User: The target is N-acetylglucosaminyldiphosphoundecaprenol N-acetyl-beta-D-mannosaminyltransferase from Bacteroidota.

Target sequence: MKYFKINFEFDHHKFEEIVILTSLTAKGYCCFIDSNILIEAHKKRNNALLEILNGSTVNSCDGSYIAKLASIFYNKKLKAYNGPQFFNKFAYHPGNHCIVGNTVSVYQKIKDKVEKQSTASQLHYIPVPYLEADQFNYEEIARQINSIKPELIWVSLGAPKQEIFMSKLLPYLNKGMMLGVGAALNYFSGDIKDIPKWVTKFNLIWLYRILTEPKKQLKRVGKIIKHYPRIILLEKSEV

Starting minibinder: MKVVLVDDDEDVQERFVFFLDFYLRLLDGSPSSSHIPSDLRSMMLRVRDAWLSNPDSARNRREARKLLKEFQRRLAEYINR

The two are predicted to dock like this:
């Protein structure tokens, strides 16, 4: 089912099953879609981004505001399943893992943490240069990935570059599920500090972020107020 | 656009069977939470069992590859629904 023109899977268990089954014997990519990506995909001139997002195997909702909006509109209990949450669970999953992008330092911290606890999860690093999406040598990058024969491919280049990257890389891959997880790797490595658990437990993430990152949150809220009413009206006209 | 991978490399095939068996055992622990259709689950079992039968038999390896290709088609149909 599409929500806001995007093929979201809100059932977390079904999302996990699709990712794992694709990782075993097929290829694909999935995106963790936040408010910024949703807004960009609904701009009139960005049909390409919307096609990239719907060209994925499946998408997860990486925004609590998107999940709340969808819950109200469709009268359902829908929850986000963000990149950090997914990576925390599946970094330990058996198989060959590729980490594509980010830094070698972040990779090494992740490798040390994961391989101390699991002998079945084997991590490999694929460095990529800092380039725009149209400048990468996708055939060369894919050849390096294909030599590993991976199940899970964790892409960390930042949005929307990583979603474009995954779409352009897919034709050259032989096998594996790509996941656009961005900064999830940096939370797992400890390079970015996690939100305190009591903040999450009492549903105060929004307030915590306002107090600790006020400039970013004002910009984010301003984009939501400006762009969400049109997204809602378009969805209402199609129901 | 979802290309289904079939690989004749025995190391890849053995790792595939190992991870398929691991996933099937995980499902047996929580069968009511699975959204996988019973016919696709049955195909996963047949692929695993075909690959684990007599591995020195070229006939058995051909049959296992045929089952793997059919499983991949069924998986793509399930994902695209």
């Amino acid at each position: 089912m599409k929500y806001f023109k995007i093929n979201f899977e809100f059932d977390h268990h079904k999302f996990e099953e699709i990712v794992i089954l694709t990782s075993l014997t097929a290829k694909g990519y999935c995106c963790f879609i936040d408010s910024n990506i949703l807004i960009e995909a609904h701009k009139k001139r960005n049909n390409a981004l919307l096609e990239i997002l719907n060209g994925s195997t499946v998408n997860s909702c990486d925004g609590s505001y998107i999940a709340k909006l969808a819950s109200i509109f469709y009268n359902k209990k829908l929850k986000a399943y963000n990149g950090p949450q997914f990576f925390n669970k599946f970094a330990y999953h058996p198989g060959n893992h590729c980490i594509v992008g980010n830094t070698v330092s972040v990779y090494q911290k992740i490798k040390d943490k994961v391989e101390k606890q699991s002998t079945a999860s084997q991590l490999h690093y694929i460095p990529v240069p800092y380039l725009e999406a149209d400048q990468f040598n996708y055939e060369e990058i894919a050849r390096q990935i294909n030599s590993i024969k991976p199940e899970l491919i964790w892409v960390s280049l930042g949005a929307p570059k990583q979603e474009i990257f995954m779409s352009k890389l897919l034709p050259y891959l032989n096998k594996g599920m790509m996941l656009g997880v961005g900064a999830a790797l940096n939370y797992f490595s400890g390079d970015i500090k996690d939100i305190p658990k009591w903040v999450t437990k009492f549903n105060l993430i929004w307030l915590y972020r306002i107090l600790t990152e006020p400039k970013k949150q004002l910009k984010r809220v301003g984009k939501i107020i400006k762009h969400y009413p049109r997204i809602i009206l378009l969805e209402k006209s199609e129901v | 656009m979802k290309v289904v991978l079939v690989d004749d490399d025995e190391d890849v095939q053995e790792r595939f069977v190992f991870f398929l068996d691991f996933y099937l055992r995980l499902l047996d622990g929580s069968p009511s939470s699975s959204h996988i259709p019973s016919d696709l689950r049955s195909m996963m079992l047949r692929v695993r069992d075909a690959w684990l039968s007599n591995p020195d038999s070229a006939r058995n390896r051909r049959e296992a590859r045929k089952l793997l290709k059919e499983f991949q088609r069924r998986l793509a149909e399930y994902i695209n629904r």

Reply: All structures and outcomes here are computed predictions about the binding interface, not measurements.

User: What does L68H, in the binder's fourth helix, do?

Reply: This variant is predicted to bind much more tightly and becomes the incumbent. Leucine only grazes the target's T25, whereas histidine hydrogen-bonds to it, so a polar partner probably suits this threonine better. The binder's N-terminus also gains contacts with target T57, through backbone hydrogen bonds from K2 and packing from V3. Meanwhile, binder D9 loses its salt bridge to target K149, and binder V12 and R15 lose their contacts there too. The gain may therefore reflect a wider adjustment as well as the new bond.

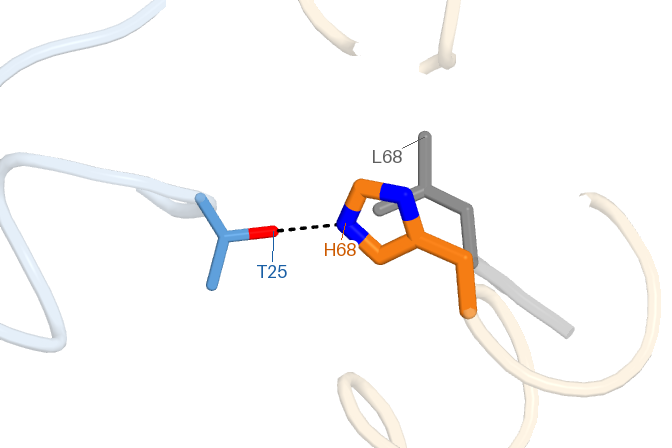
L68H beside target T25, with the old side chain in gray, the new one in orange and target residues in blue. These views use one predicted model apiece and draw its polar contacts as dashes; a bond that most other predictions lack is treated as absent in the text.

User: What about V12E, in the loop before the first helix?

Reply: Predicted binding is weaker, so the incumbent stays. Valine packs against target K175, while glutamate gives that up and only brushes target K149. Binder D11 also loses its salt bridge to K149, and binder F22 its packing on target H93. An acid near lysines may look attractive, but this one forms no salt bridge to make up for the lost packing.

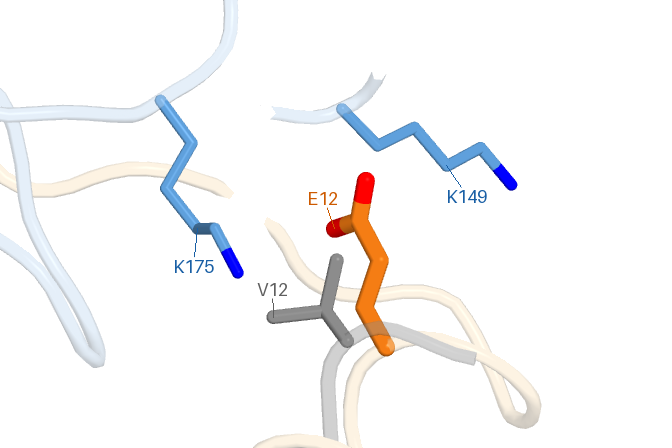
V12E with target K149 and K175.

User: How does F16T, in the first helix, compare?

Reply: It is predicted to bind more weakly than the incumbent. Phenylalanine rests on target L24 and T25. Threonine still touches both and adds a hydrogen bond to the L24 backbone, but that apparently does not replace the broad nonpolar surface of the ring.

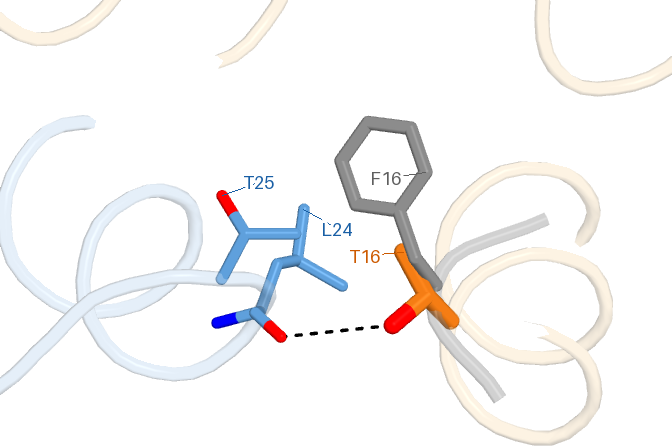
F16T with target L24 and T25.

User: And Q72Y, in the fourth helix?

Reply: The prediction is much weaker binding, with no reliable placement of the binder. In the incumbent, glutamine hydrogen-bonds to both the backbone and the side chain of target T25. A bulky, rigid tyrosine may be unable to reproduce that arrangement, though its own contacts are uncertain.

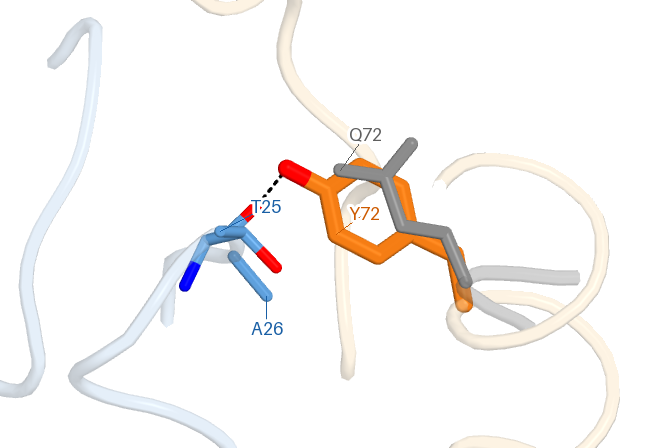
Q72Y with target T25 and A26.

User: What happens with K2Q, near the N-terminus?

Reply: The variant is expected to bind more weakly. Lysine's backbone pairs with that of target T57. With glutamine, the pairing moves to target S56, although a backbone hydrogen bond to T57 remains. Binder V3 stops packing on T57, and binder V6 on target N174. The side chain may thus influence how the whole tail lies, even though its hydrogen bonds run through the backbone.

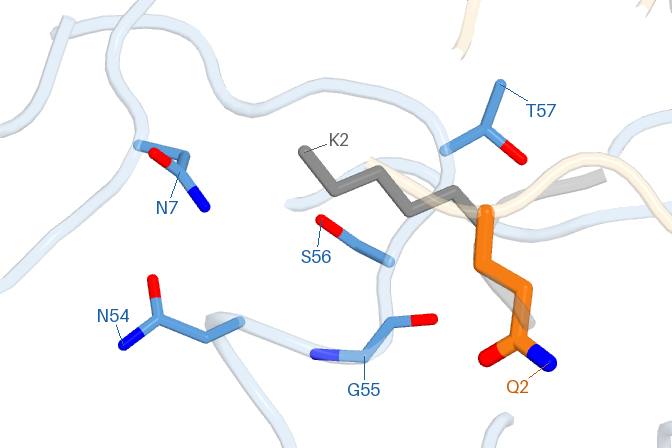
K2Q with target N7, N54, G55, S56 and T57.

User: Back at position 16, what does F16Y do?

Reply: It is predicted to bind far more weakly, and the model cannot settle on how the complex fits together. Tyrosine adds only a hydroxyl to the ring that lies on target L24 and T25. There may be no room or polar partner for that group, but the uncertain structure cannot show this.

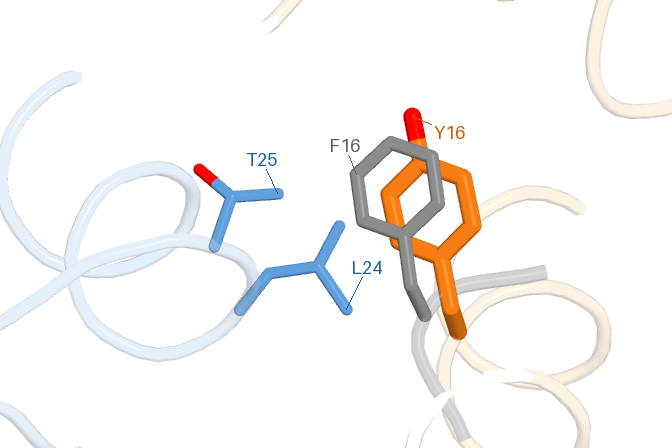
F16Y with target L24 and T25.

User: And F16L?

Reply: Leucine is predicted to bind more weakly than phenylalanine. It keeps the packing on target L24 but loses T25. Binder R15 is no longer close to the like-charged target K175, yet the variant still falls behind. With threonine and tyrosine also losing, the site seems to prefer phenylalanine's particular size and shape, with no polar addition.

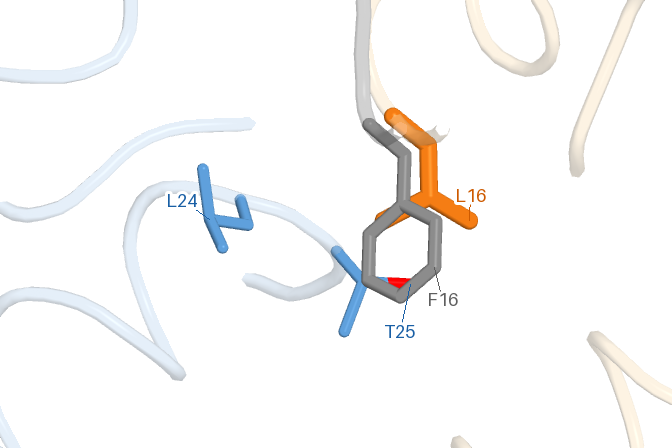
F16L with target L24 and T25.

User: What does H35Y, in the second helix, do?

Reply: Binding is modelled as weaker. Histidine hydrogen-bonds to target D11, packs on target D11 and K14, and reaches target E17 with a backbone hydrogen bond. Tyrosine only packs on E17. Elsewhere, binder Y78 gains contacts with target K14 and E17, and binder F22 trades target H93 for A120. Binder Y23 loses target L21, and binder V6 loses target N174. The missing polar contacts plausibly matter, but so much shifts that the cause is hard to isolate.

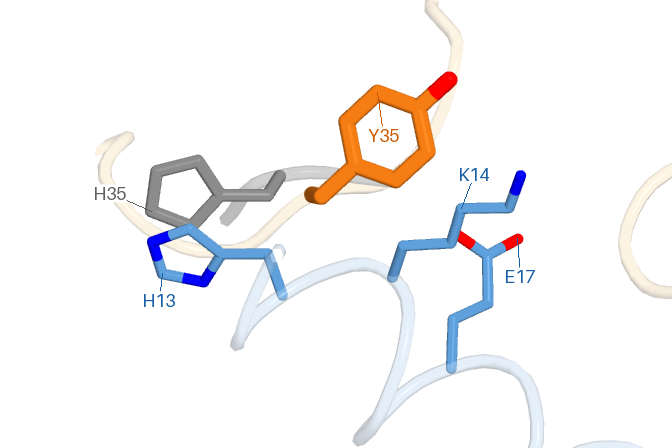
H35Y with target H13, K14 and E17, the old binder laid onto the new pose.

User: How about I79Q, near the end of the fourth helix?

Reply: This variant is predicted to bind much more weakly, and its position on the target is uncertain. Isoleucine packs against target I18, a pairing of nonpolar side chains. Glutamine's polar amide is probably a poor match for that surface.

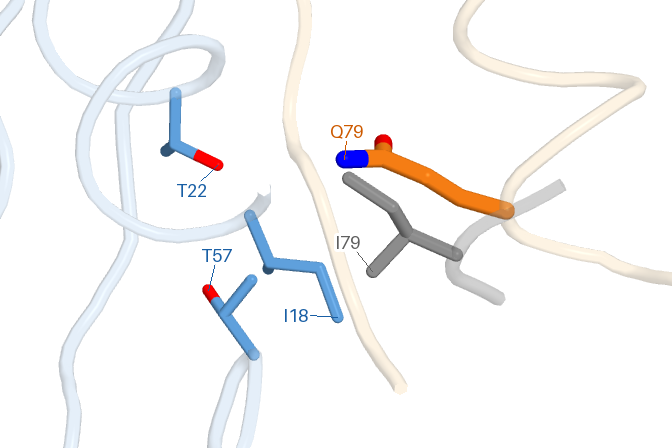
I79Q with target I18, T22 and T57.

User: What comes of R15G, in the first helix?

Reply: Much weaker binding is predicted, without a trustworthy docked arrangement. Arginine forms a salt bridge with target E151, although it also sits near the positive target K175. Glycine cannot form that bridge and tends to destabilize helices, so either effect could contribute.

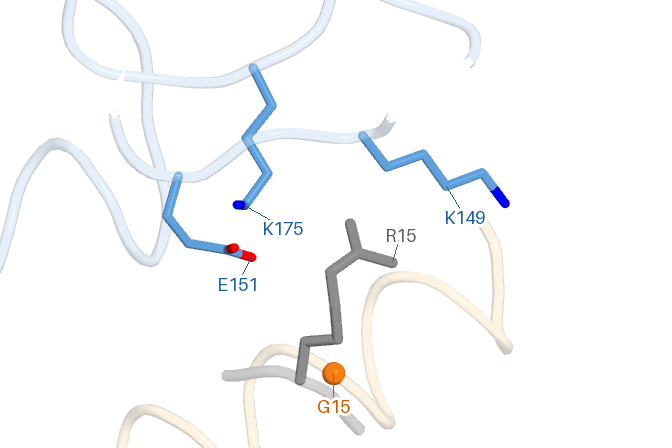
R15G with target K149, E151 and K175, the variant laid onto the earlier design's pose.

User: Returning to position 72, what about Q72S?

Reply: Serine is predicted to bind far more weakly than glutamine. It still hydrogen-bonds to target T25 and packs against it, but the bond to the T25 backbone is gone. Since tyrosine also fares badly, a hydroxyl seems no substitute for glutamine's flexible amide, which reaches backbone and side chain together.

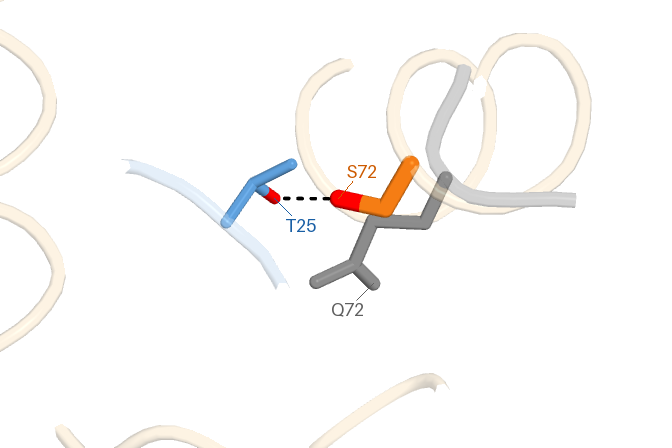
Q72S with target T25.

User: What does the neighboring substitution F71L do?

Reply: It is predicted to bind more tightly, making L68H+F71L the incumbent. Phenylalanine makes only marginal contact with target T25, while leucine packs on target L21. Binder V6 gains a backbone hydrogen bond with T25, and binder F18 and F22 gain packing on target P94 and I20, respectively. In exchange, binder V6, F16 and F19 lose their respective contacts with target N174, T25 and G95. The smaller side chain may let the helices settle more closely onto the target's nonpolar patch.

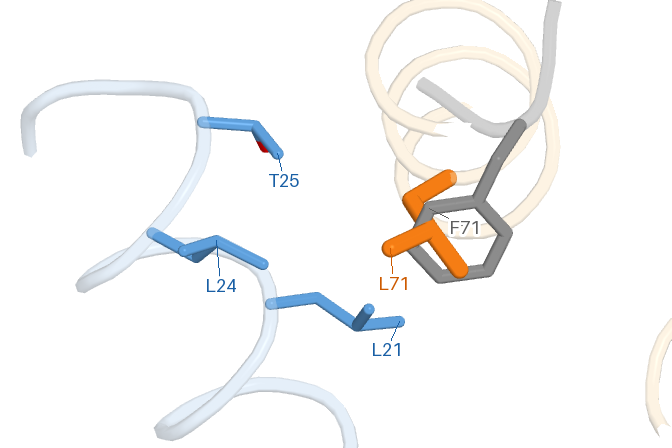
F71L with target L21, L24 and T25, the old binder laid onto the new pose.

User: And V4H, in the N-terminal tail?

Reply: Predicted binding becomes much weaker. Histidine keeps valine's backbone pairing and packing with target K27, and even adds packing on target L170. However, binder V3 loses target T57, and binder F22 loses target I20 and F90. The local contacts do not explain so large a drop, which may come from those losses elsewhere.

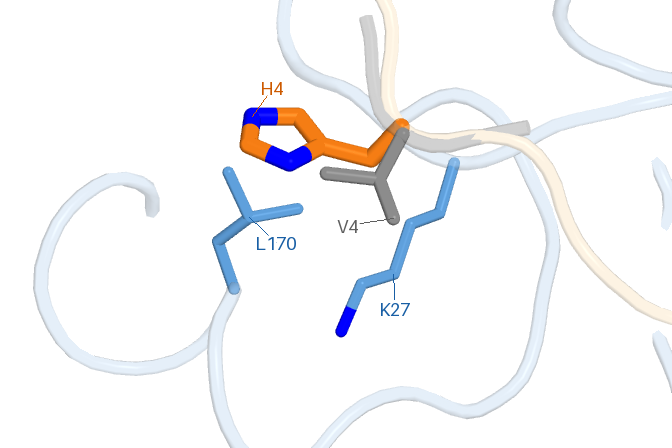
V4H with target K27 and L170.

User: How does I36V, in the loop after the second helix, fare?

Reply: Predicted binding is essentially unchanged, and the incumbent keeps isoleucine. In this design I36 has no consistent contact with the target, and valine only skims target E17. Removing a little bulk at the edge of the interface seems to matter little.

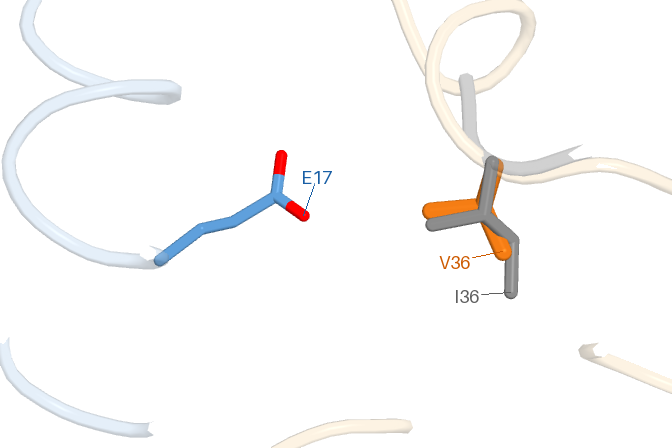
I36V with target E17.

User: What about Y78L, in the fourth helix?

Reply: The variant is predicted to bind more tightly, so Y78L joins the incumbent. Tyrosine packs on target K14, E17, I18 and L21 and hydrogen-bonds to E17. Leucine keeps the packing on K14, E17 and I18 and adds a backbone hydrogen bond to K14. It gives up L21 and the bond to E17, while binder D11 loses its salt bridge to target K149 and binder L27 its packing on E17. A compact side chain may fit better here, though the contacts alone do not account for the gain.

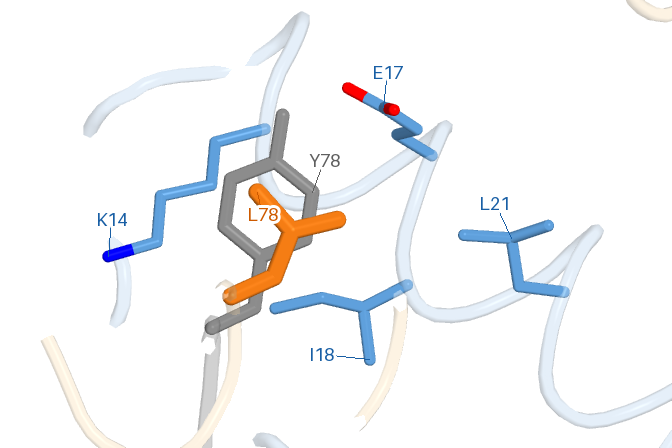
Y78L with target K14, E17, I18 and L21.

User: And Y23H, in the first helix?

Reply: Histidine is expected to bind more weakly. Tyrosine packs on target E17, I20 and L21 and hydrogen-bonds to E17. The shorter histidine retains I20 and L21 but loses E17. Binder D11 regains its salt bridge to target K149 and binder F19 gains packing on target P94, but these apparently do not compensate for tyrosine's reach.

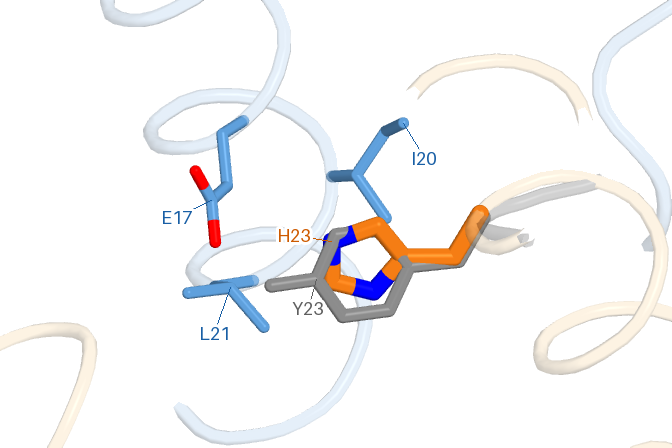
Y23H with target E17, I20 and L21.

User: Which design is best overall?

Reply: L68H+F71L+Y78L, which is predicted to bind much more tightly than the start and has a confidently modelled interface.

Final sequence: MKVVLVDDDEDVQERFVFFLDFYLRLLDGSPSSSHIPSDLRSMMLRVRDAWLSNPDSARNRREARKLHKELQRRLAELINR

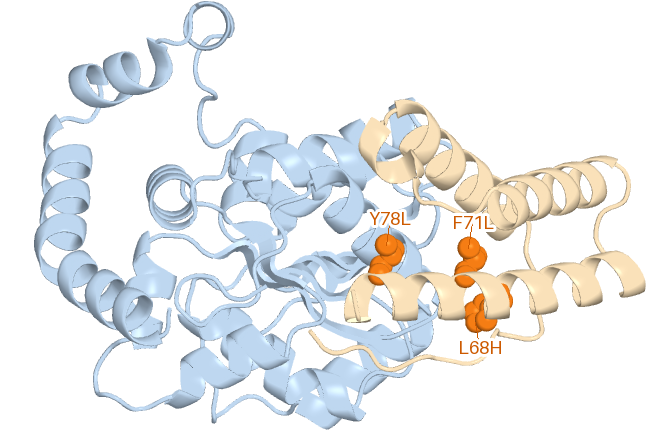
The final complex, with the target in pale blue, the binder in pale orange and side chains that differ from the start as orange spheres.

User: What does this target want from a binder?

Reply: The predictions favor nonpolar cover for the target's I18, I20, L21 and L24, extending toward its F90, H93 and P94. The binder supplies this through aromatic F16, F18, F19, F22 and Y23 on the first helix, and L71, L75 and L78 on the fourth. Leucine is preferred to the original aromatics at binder positions 71 and 78, while position 16 favors phenylalanine over every alternative tried.

Around that patch, the predictions favor polar side chains with the right reach. Binder Q72 hydrogen-bonds to the backbone of target T25, beside binder H68, which packs on T25 in the final model. Binder R15 forms a salt bridge with target E151, and binder Y23 and R74 engage target E17. The binder's tail adds backbone hydrogen bonds from K2, V4 and V6 to target T57, K27 and T25, respectively.

In the binder, the predictions argue against replacing Q72 with serine or tyrosine, removing R15's side chain, or putting polar residues at V4, V12, F16 or I79. They also disfavor K2Q, Y23H and H35Y. An added contact is not enough by itself to improve predicted binding, especially when packing is lost elsewhere.